# Nanobody variants against cytochrome c oxidase assembly factor 5

The starting design is a 115-residue nanobody that sits against cytochrome c oxidase assembly factor 5 from Platyhelminthes, mainly through CDR2 and CDR3. All structures and binding outcomes here are predicted, not measured.

Target sequence: MFDSKYRGICEDQKVELLLCLIKSDCCQKLRKIPRDCLKEENFPRECTIARHNFDRCRAEILDKRTRLRGKRFESD

Starting design: QLQLVESGGGLVQAGGSMRLSCAASRNIIDYAMGWHRQAPGKQRELVAKIFGERPTYADSVKGRFTISRDNTKNTVYLQMNSLKVEDTAVYYCAAEHLLFPSDYWGQGTQVTVSS

Backbone model:
């Protein structure tokens, strides 16, 4: 099967963000774990695109869960 | 959910060695894994943490304890050498997700060092 390397939700976006954070000064020089580097005061600017892609993927998944759990009445 | 189960604790004489194991219910590659301990009447303290292949130790255990992980077995180890009576505590395995604020703890295993 072609997707055997994708083992979790948003895995590609997660891996790209993790690799960016690991290479950054936050992880390399300040010796923080990637989660701590997501805090606003620590966040490496070079990882902004990777973060947006991960956040967008996660937001899309949460939206699908909301629609699947119950019908929605459209507000328009 | 990630479940963690510690094993390997027990009674040991001072100067002895003991190895703790922490079995995870699934893949731990996305987690920083660690060992904490809590002695009676004291707050829980970090003993050792491993992020990828990078270990970090509390000063009180440096040179005596070694943390390692086997991602293929979803298991984390704490090798404890040159044990002292002050190492007596309940030892807890912990997992910190590398990206999400999701933390998991085991139930703990008692380590008792007798003089």
């Amino acid at each position: 099967m072609f997707d055997s390397k994708y083992r979790g939700i948003c895995e590609d976006q997660k891996v790209e963000l993790l690799l960016c954070l690991i290479k950054s000064d936050c992880c390399q020089k300040l010796r923080k774990i990637p989660r701590d580097c997501l805090k606003e005061e620590n966040f490496p600017r070079e990882c902004t695109i990777a973060r947006h892609n991960f956040d967008r993927c996660r937001a899309e998944i949460l939206d699908k869960r909301t629609r699947l759990r119950g019908k929605r009445f459209e507000s328009d | 959910q990630l479940q963690l189960v510690e094993s390997g604790g027990g009674l040991v004489q001072a100067g002895g060695s003991m190895r703790l194991s922490c079995a995870a219910s699934r893949n731990i590659i996305d987690y920083a894994m660690g060992w904490h301990r809590q002695a009676p009447g004291k707050q829980r303290e970090l003993v050792a943490k491993i992020f990828g292949e990078r270990p970090t130790y509390a000063d009180s255990v440096k040179g005596r304890f070694t943390i390692s992980r086997d991602n293929t077995k979803n298991t984390v180890y704490l090798q404890m050498n040159s044990l002292k009576v002050e190492d007596t505590a309940v030892y807890y395995c912990a997992a910190e997700h590398l990206l999400f604020p999701s933390d998991y703890w085991g139930q703990g295993t008692q380590v008792t060092v007798s003089s």

Numbering is sequential along each chain, not by an antibody scheme. In CDR3, binder E96 and D103 form salt bridges with target R35, which also hydrogen-bonds to the loop's backbone, while binder L99 and F100 rest on helical parts of the target. In CDR2, binder F51 covers target I22, I33 and P34, and binder R54 lies along target R31. In CDR1, binder D30 pairs with target K14.

Each trial makes one replacement in the template, the best design so far, and is compared with it.

## 1. S102Q

The model suggests that S102Q lowers affinity for the target. Binder S102, in CDR3, only grazes target R35, and the glutamine variant cannot be placed reliably. A longer side chain may crowd the loop around that arginine. The template is unchanged.

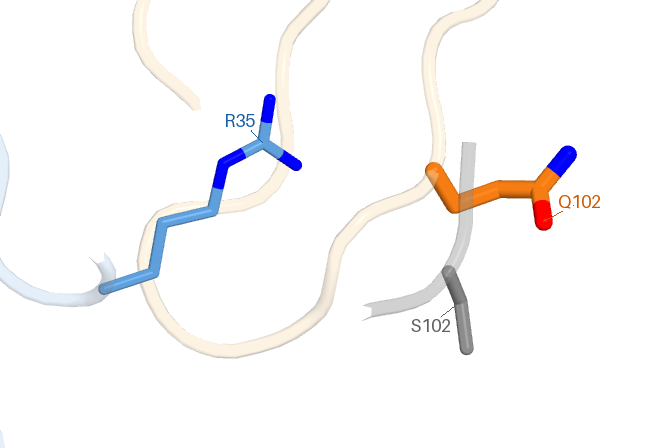
S102Q beside target R35, with the old side chain gray, the new one orange and target residues blue. The close-ups each come from a single predicted structure, whose polar contacts are dashed; some don't hold up in repeat predictions, and the text doesn't count them.

## 2. P55I

Taken on its own, P55I appears binding-neutral in the prediction. Binder P55, in CDR2, has no consistent target contact. Isoleucine brushes target R31, while binder R54 loses its hydrogen bond to the backbone of target C27. These changes may be minor or may offset each other. Proline stays.

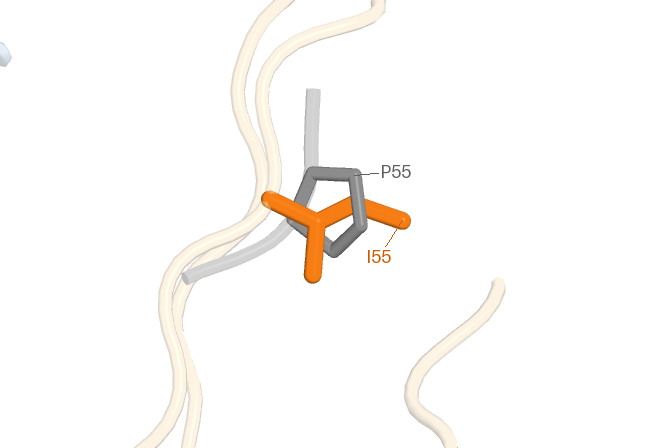
P55I, with the old binder laid onto the new pose and no target residue close enough to draw.

## 3. L99N

L99N weakens predicted binding. The CDR3 leucine nestles among target K14, L17, L18 and F54, whereas the asparagine variant has no dependable binding geometry. A polar amide is probably a poor match for this largely nonpolar patch. Leucine is retained.

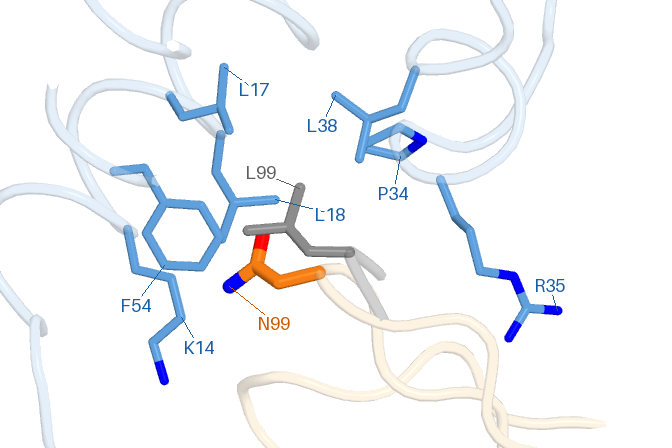
L99N laid onto the earlier pose, with target K14, L17, L18 and F54 among the residues drawn.

## 4. L98Y

Following L98Y, the modelled complex shows impaired binding. Binder L98, in CDR3, makes a backbone-to-backbone hydrogen bond with target R35, and with tyrosine the binder's placement becomes uncertain. Tyrosine offers the same backbone groups, so the fit of its bulky ring is the likelier problem. Leucine stays.

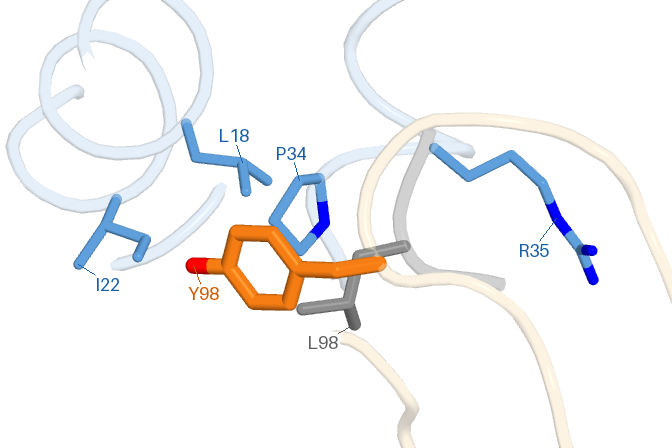
L98Y laid onto the earlier pose, with target L18, I22, P34 and R35.

## 5. S102T

With S102T swapped in, the nanobody is expected to bind more strongly. Threonine, like serine, only skims target R35, so the contacts do not explain the gain. Its compact, branched side chain may steady CDR3 without the reach of glutamine. S102T enters the template.

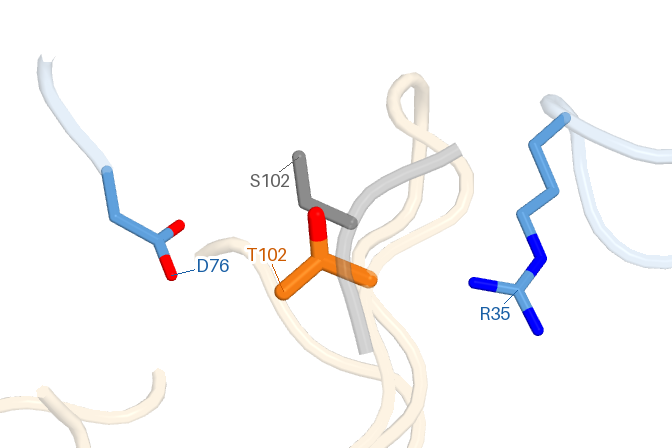
S102T with target R35 and D76.

## 6. L98W

The L98W variant is predicted to bind the target far worse. Leucine's backbone bond to target R35 gives way to a complex with no settled arrangement. As with tyrosine, a large ring may keep the two backbones from meeting. The replacement is dropped.

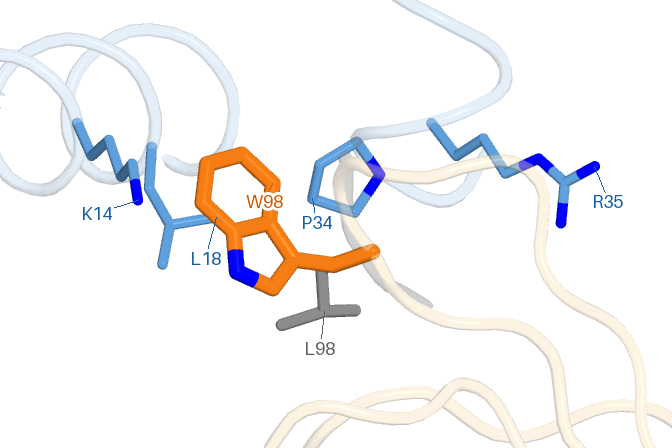
L98W with target K14, L18, P34 and R35.

## 7. F51N

The model suggests that F51N leaves affinity far lower than before. The binder's CDR2 phenylalanine lies against target I22, I33 and P34, all nonpolar, and no trustworthy pose emerges with asparagine. The smaller, polar side chain presumably cannot cover this surface. The template keeps F51.

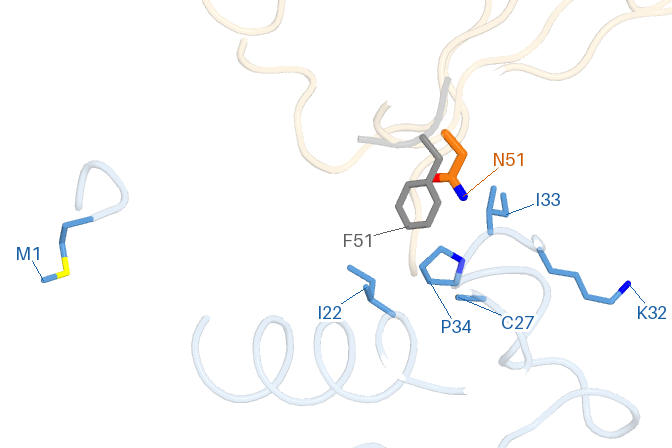
F51N with nearby target residues, including I22, I33 and P34.

## 8. F51R

Taken on its own, F51R appears to strongly disfavor binding in the model. The binder no longer docks convincingly once the ring against target I22, I33 and P34 is gone. Arginine is large enough, but its charge probably suits neither that patch nor the neighboring target R31 and K32. Phenylalanine stays.

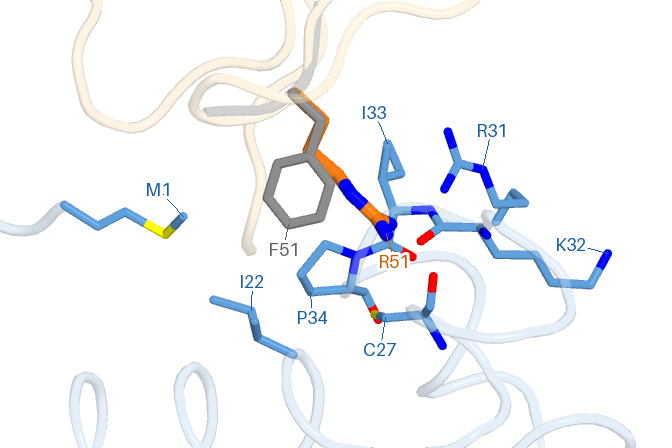
F51R laid onto the earlier pose, with target residues including I22, R31, K32, I33 and P34.

## 9. L98Q

L98Q greatly weakens predicted binding. The variant's position is unresolved, so the backbone bond to target R35 cannot be assessed. Glutamine has no ring, so bulk alone cannot explain the results here. The site seems to need both moderate size and nonpolar character, and leucine is kept.

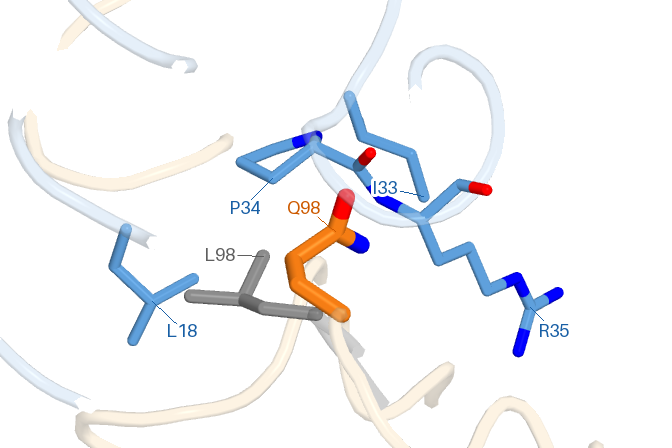
L98Q laid onto the earlier pose, with target L18, I33, P34 and R35.

## 10. G52A

Following G52A, the computed complex shows greatly improved binding. Neither glycine nor alanine holds a steady target contact at this CDR2 position, so contacts leave the result unexplained. Alanine restricts backbone freedom and may help hold the adjacent binder F51 in place. G52A joins S102T in the template.

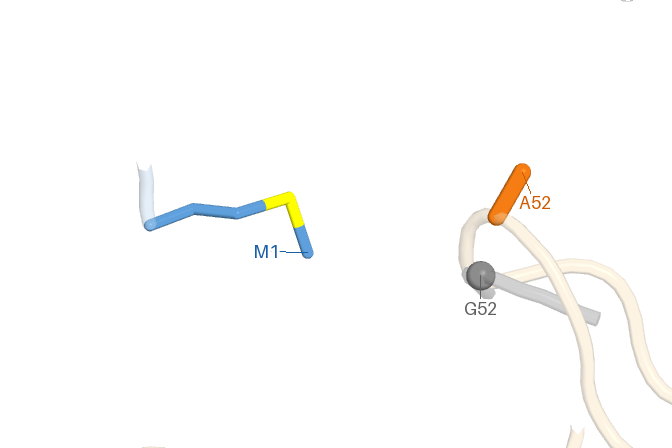
G52A with target M1.

## 11. H97D

With H97D swapped in, the nanobody ends up a much weaker predicted binder. Binder H97, in CDR3, hydrogen-bonds to target R35 through its backbone, and the aspartate variant finds no reliable fit. Another negative charge near binder E96 and D103 may distort the loop, despite the nearby arginine. Histidine is retained.

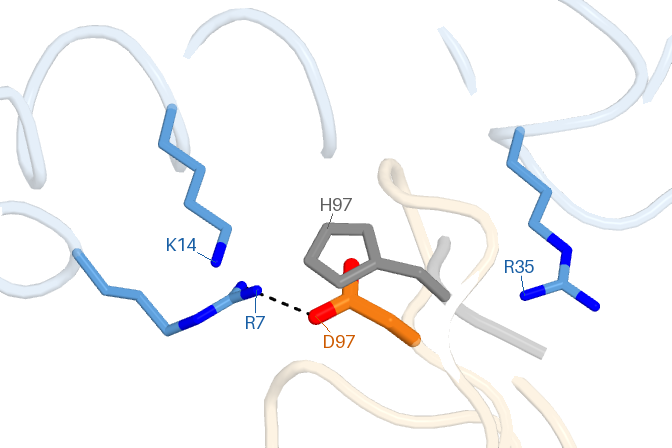
H97D with target R7, K14 and R35.

## 12. R54L

The R54L variant is predicted to bind the target better. Binder R54, in CDR2, hydrogen-bonds to the backbone of target C27 but also presses a positive charge close to target R31. Leucine gives up that bond and lies against target Q28 and R31. Relief of charge repulsion plausibly outweighs the lost bond.

Other contacts shift too. Binder F51 gains target R31 and K32 and leaves target I22, which binder A52 now meets, while binder L99 loses target L17. R54L is carried forward.

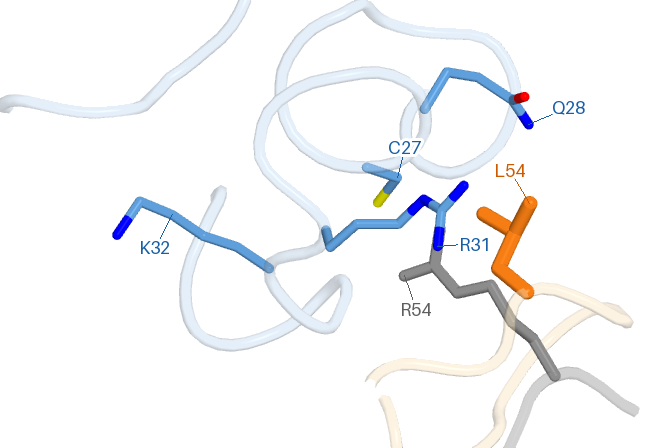
R54L with target C27, Q28, R31 and K32.

## 13. L99Y

The model suggests that L99Y leaves affinity much lower. Tyrosine keeps leucine's contacts with target K14, L18 and F54 and adds target L38, but binder F100 loses its contact with target F54. The larger ring may displace its neighbor or bury its hydroxyl unfavorably, so an added contact need not be a benefit. Leucine stays.

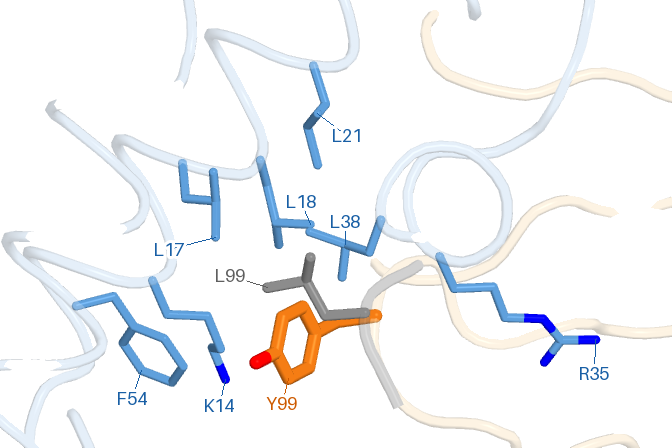
L99Y with target residues including K14, L18, L38 and F54.

## 14. L99S

Taken on its own, L99S appears to sharply disfavor modelled binding. Where leucine fills the space between target K14, L18 and F54, serine yields no well-defined complex. Together with asparagine and tyrosine, this points to a site suited to a medium-sized hydrophobic side chain. The template is unchanged.

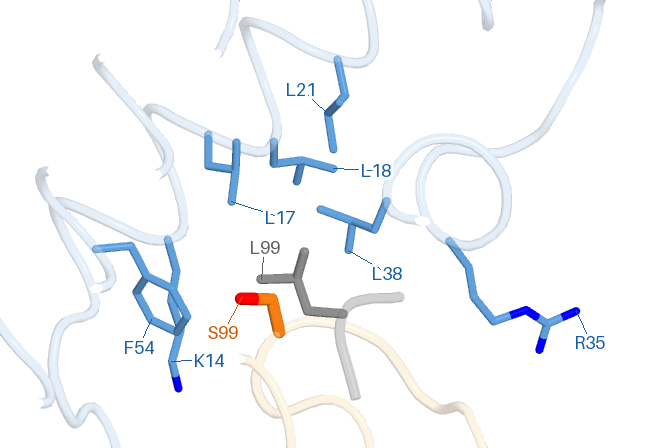
L99S with target residues including K14, L17, L18 and F54.

## 15. K49R

K49R has no appreciable effect on predicted binding. Binder K49, in CDR2, just reaches target I33, and arginine rests against it more fully. Both are long and positive, and the closer contact apparently adds little. Lysine is retained.

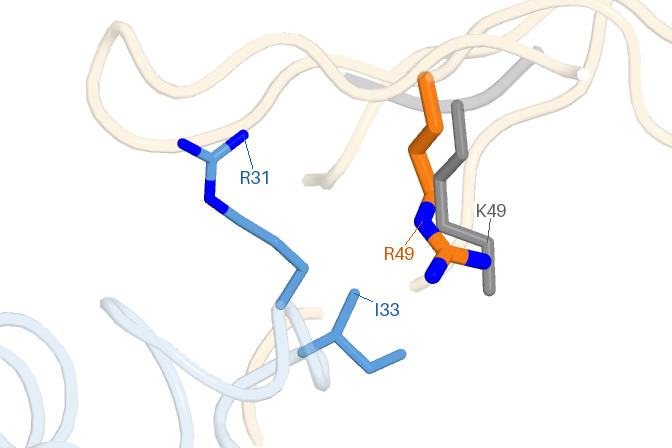
K49R with target R31 and I33.

## 16. A52S

Following A52S, the modelled complex shows essentially unchanged binding. Serine sits against target I22 as alanine does. This fits the idea that a small side chain in place of glycine matters more here than polarity. Alanine remains in the template.

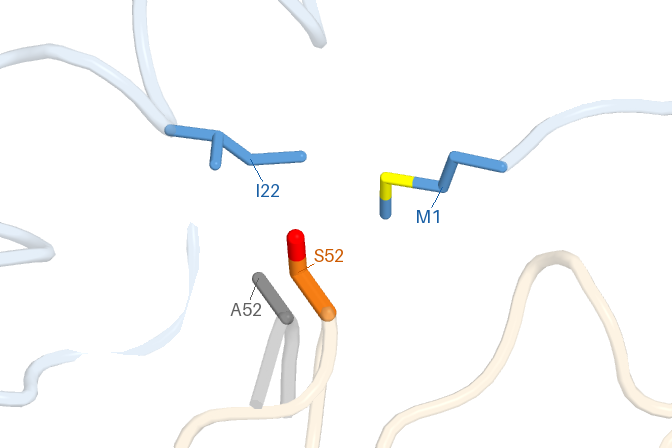
A52S with target M1 and I22.

## 17. F51K

With F51K swapped in, the nanobody is expected to bind far more weakly. In the template, binder F51 spans target C27, R31, K32, I33 and P34, while the lysine variant cannot be positioned with confidence. As with arginine, a flexible cation seems a poor substitute for a flat, nonpolar ring. Phenylalanine stays.

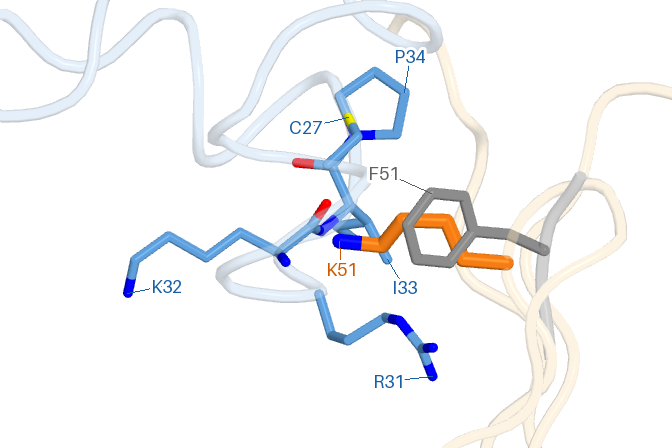
F51K laid onto the earlier pose, with target C27, R31, K32, I33 and P34.

## 18. F51Y

The F51Y variant is computed to bind the target far worse. Tyrosine keeps target I33 and P34, reaches target I22 and hydrogen-bonds to the backbone of target K32. However, its ring no longer lies against target C27, R31 and K32, and binder L54 also loses target R31. Accommodating the hydroxyl probably costs more in packing than the new bond returns. The replacement is dropped.

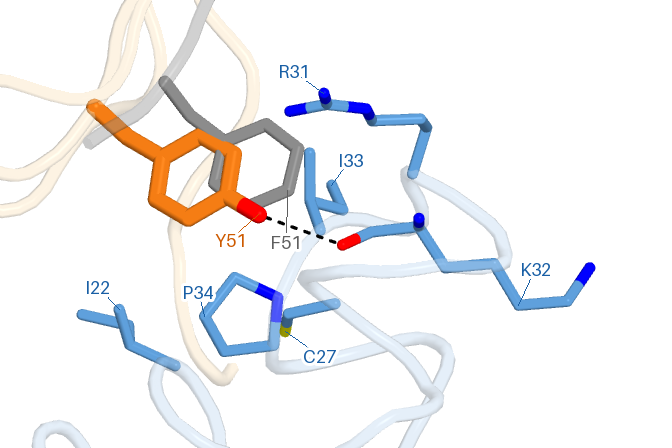
F51Y with target I22, C27, R31, K32, I33 and P34.

## 19. T56D

The model suggests that T56D leaves affinity about where it was. Binder T56, in CDR2, makes only glancing contact with target R31. Aspartate settles against that arginine without forming a salt bridge, while binder F51 and L54 both lose contact with it. Gain and losses may cancel, and threonine is kept.

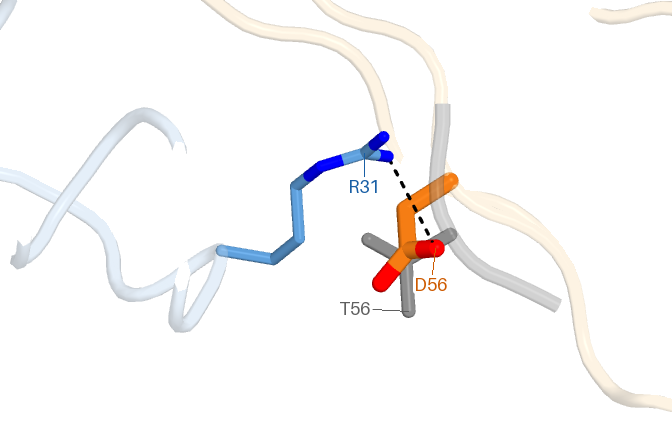
T56D with target R31.

## The best design

The best design carries S102T, G52A and R54L. It is predicted to bind far better than the starting design, and its interface is modelled with confidence.

Final sequence: QLQLVESGGGLVQAGGSMRLSCAASRNIIDYAMGWHRQAPGKQRELVAKIFAELPTYADSVKGRFTISRDNTKNTVYLQMNSLKVEDTAVYYCAAEHLLFPTDYWGQGTQVTVSS

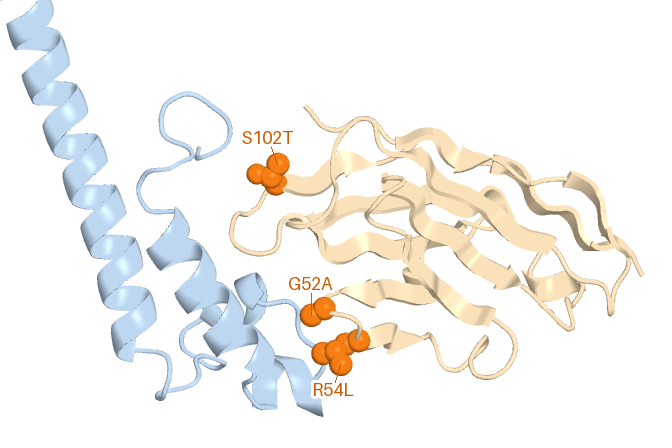
The whole final complex, with the target pale blue, the binder pale orange and the side chains that differ from the start as orange spheres.

## What the target wants from a binder

The predictions favor closely fitting nonpolar side chains at three binder positions: phenylalanine at 51, against target C27 and R31 to P34; leucine at 98, against target L18 and P34; and leucine at 99, against target K14, L18 and F54. Around them, target R35 is held by binder E96, D103 and the CDR3 backbone, binder D30 pairs with target K14, and binder F100 covers target F54 and R58. No trial replaces these acidic residues or F100, so their individual weight is unknown.

In supporting binder positions, the predictions favor alanine or serine over glycine at 52, leucine over arginine at 54 beside target R31, and threonine at 102. Positions 49, 55 and 56 tolerate the replacements tried. The predictions argue against aspartate at 97, glutamine at 102, polar or bulky aromatic side chains at 98 and 99, and added polarity or positive charge at 51, even the single hydroxyl of tyrosine.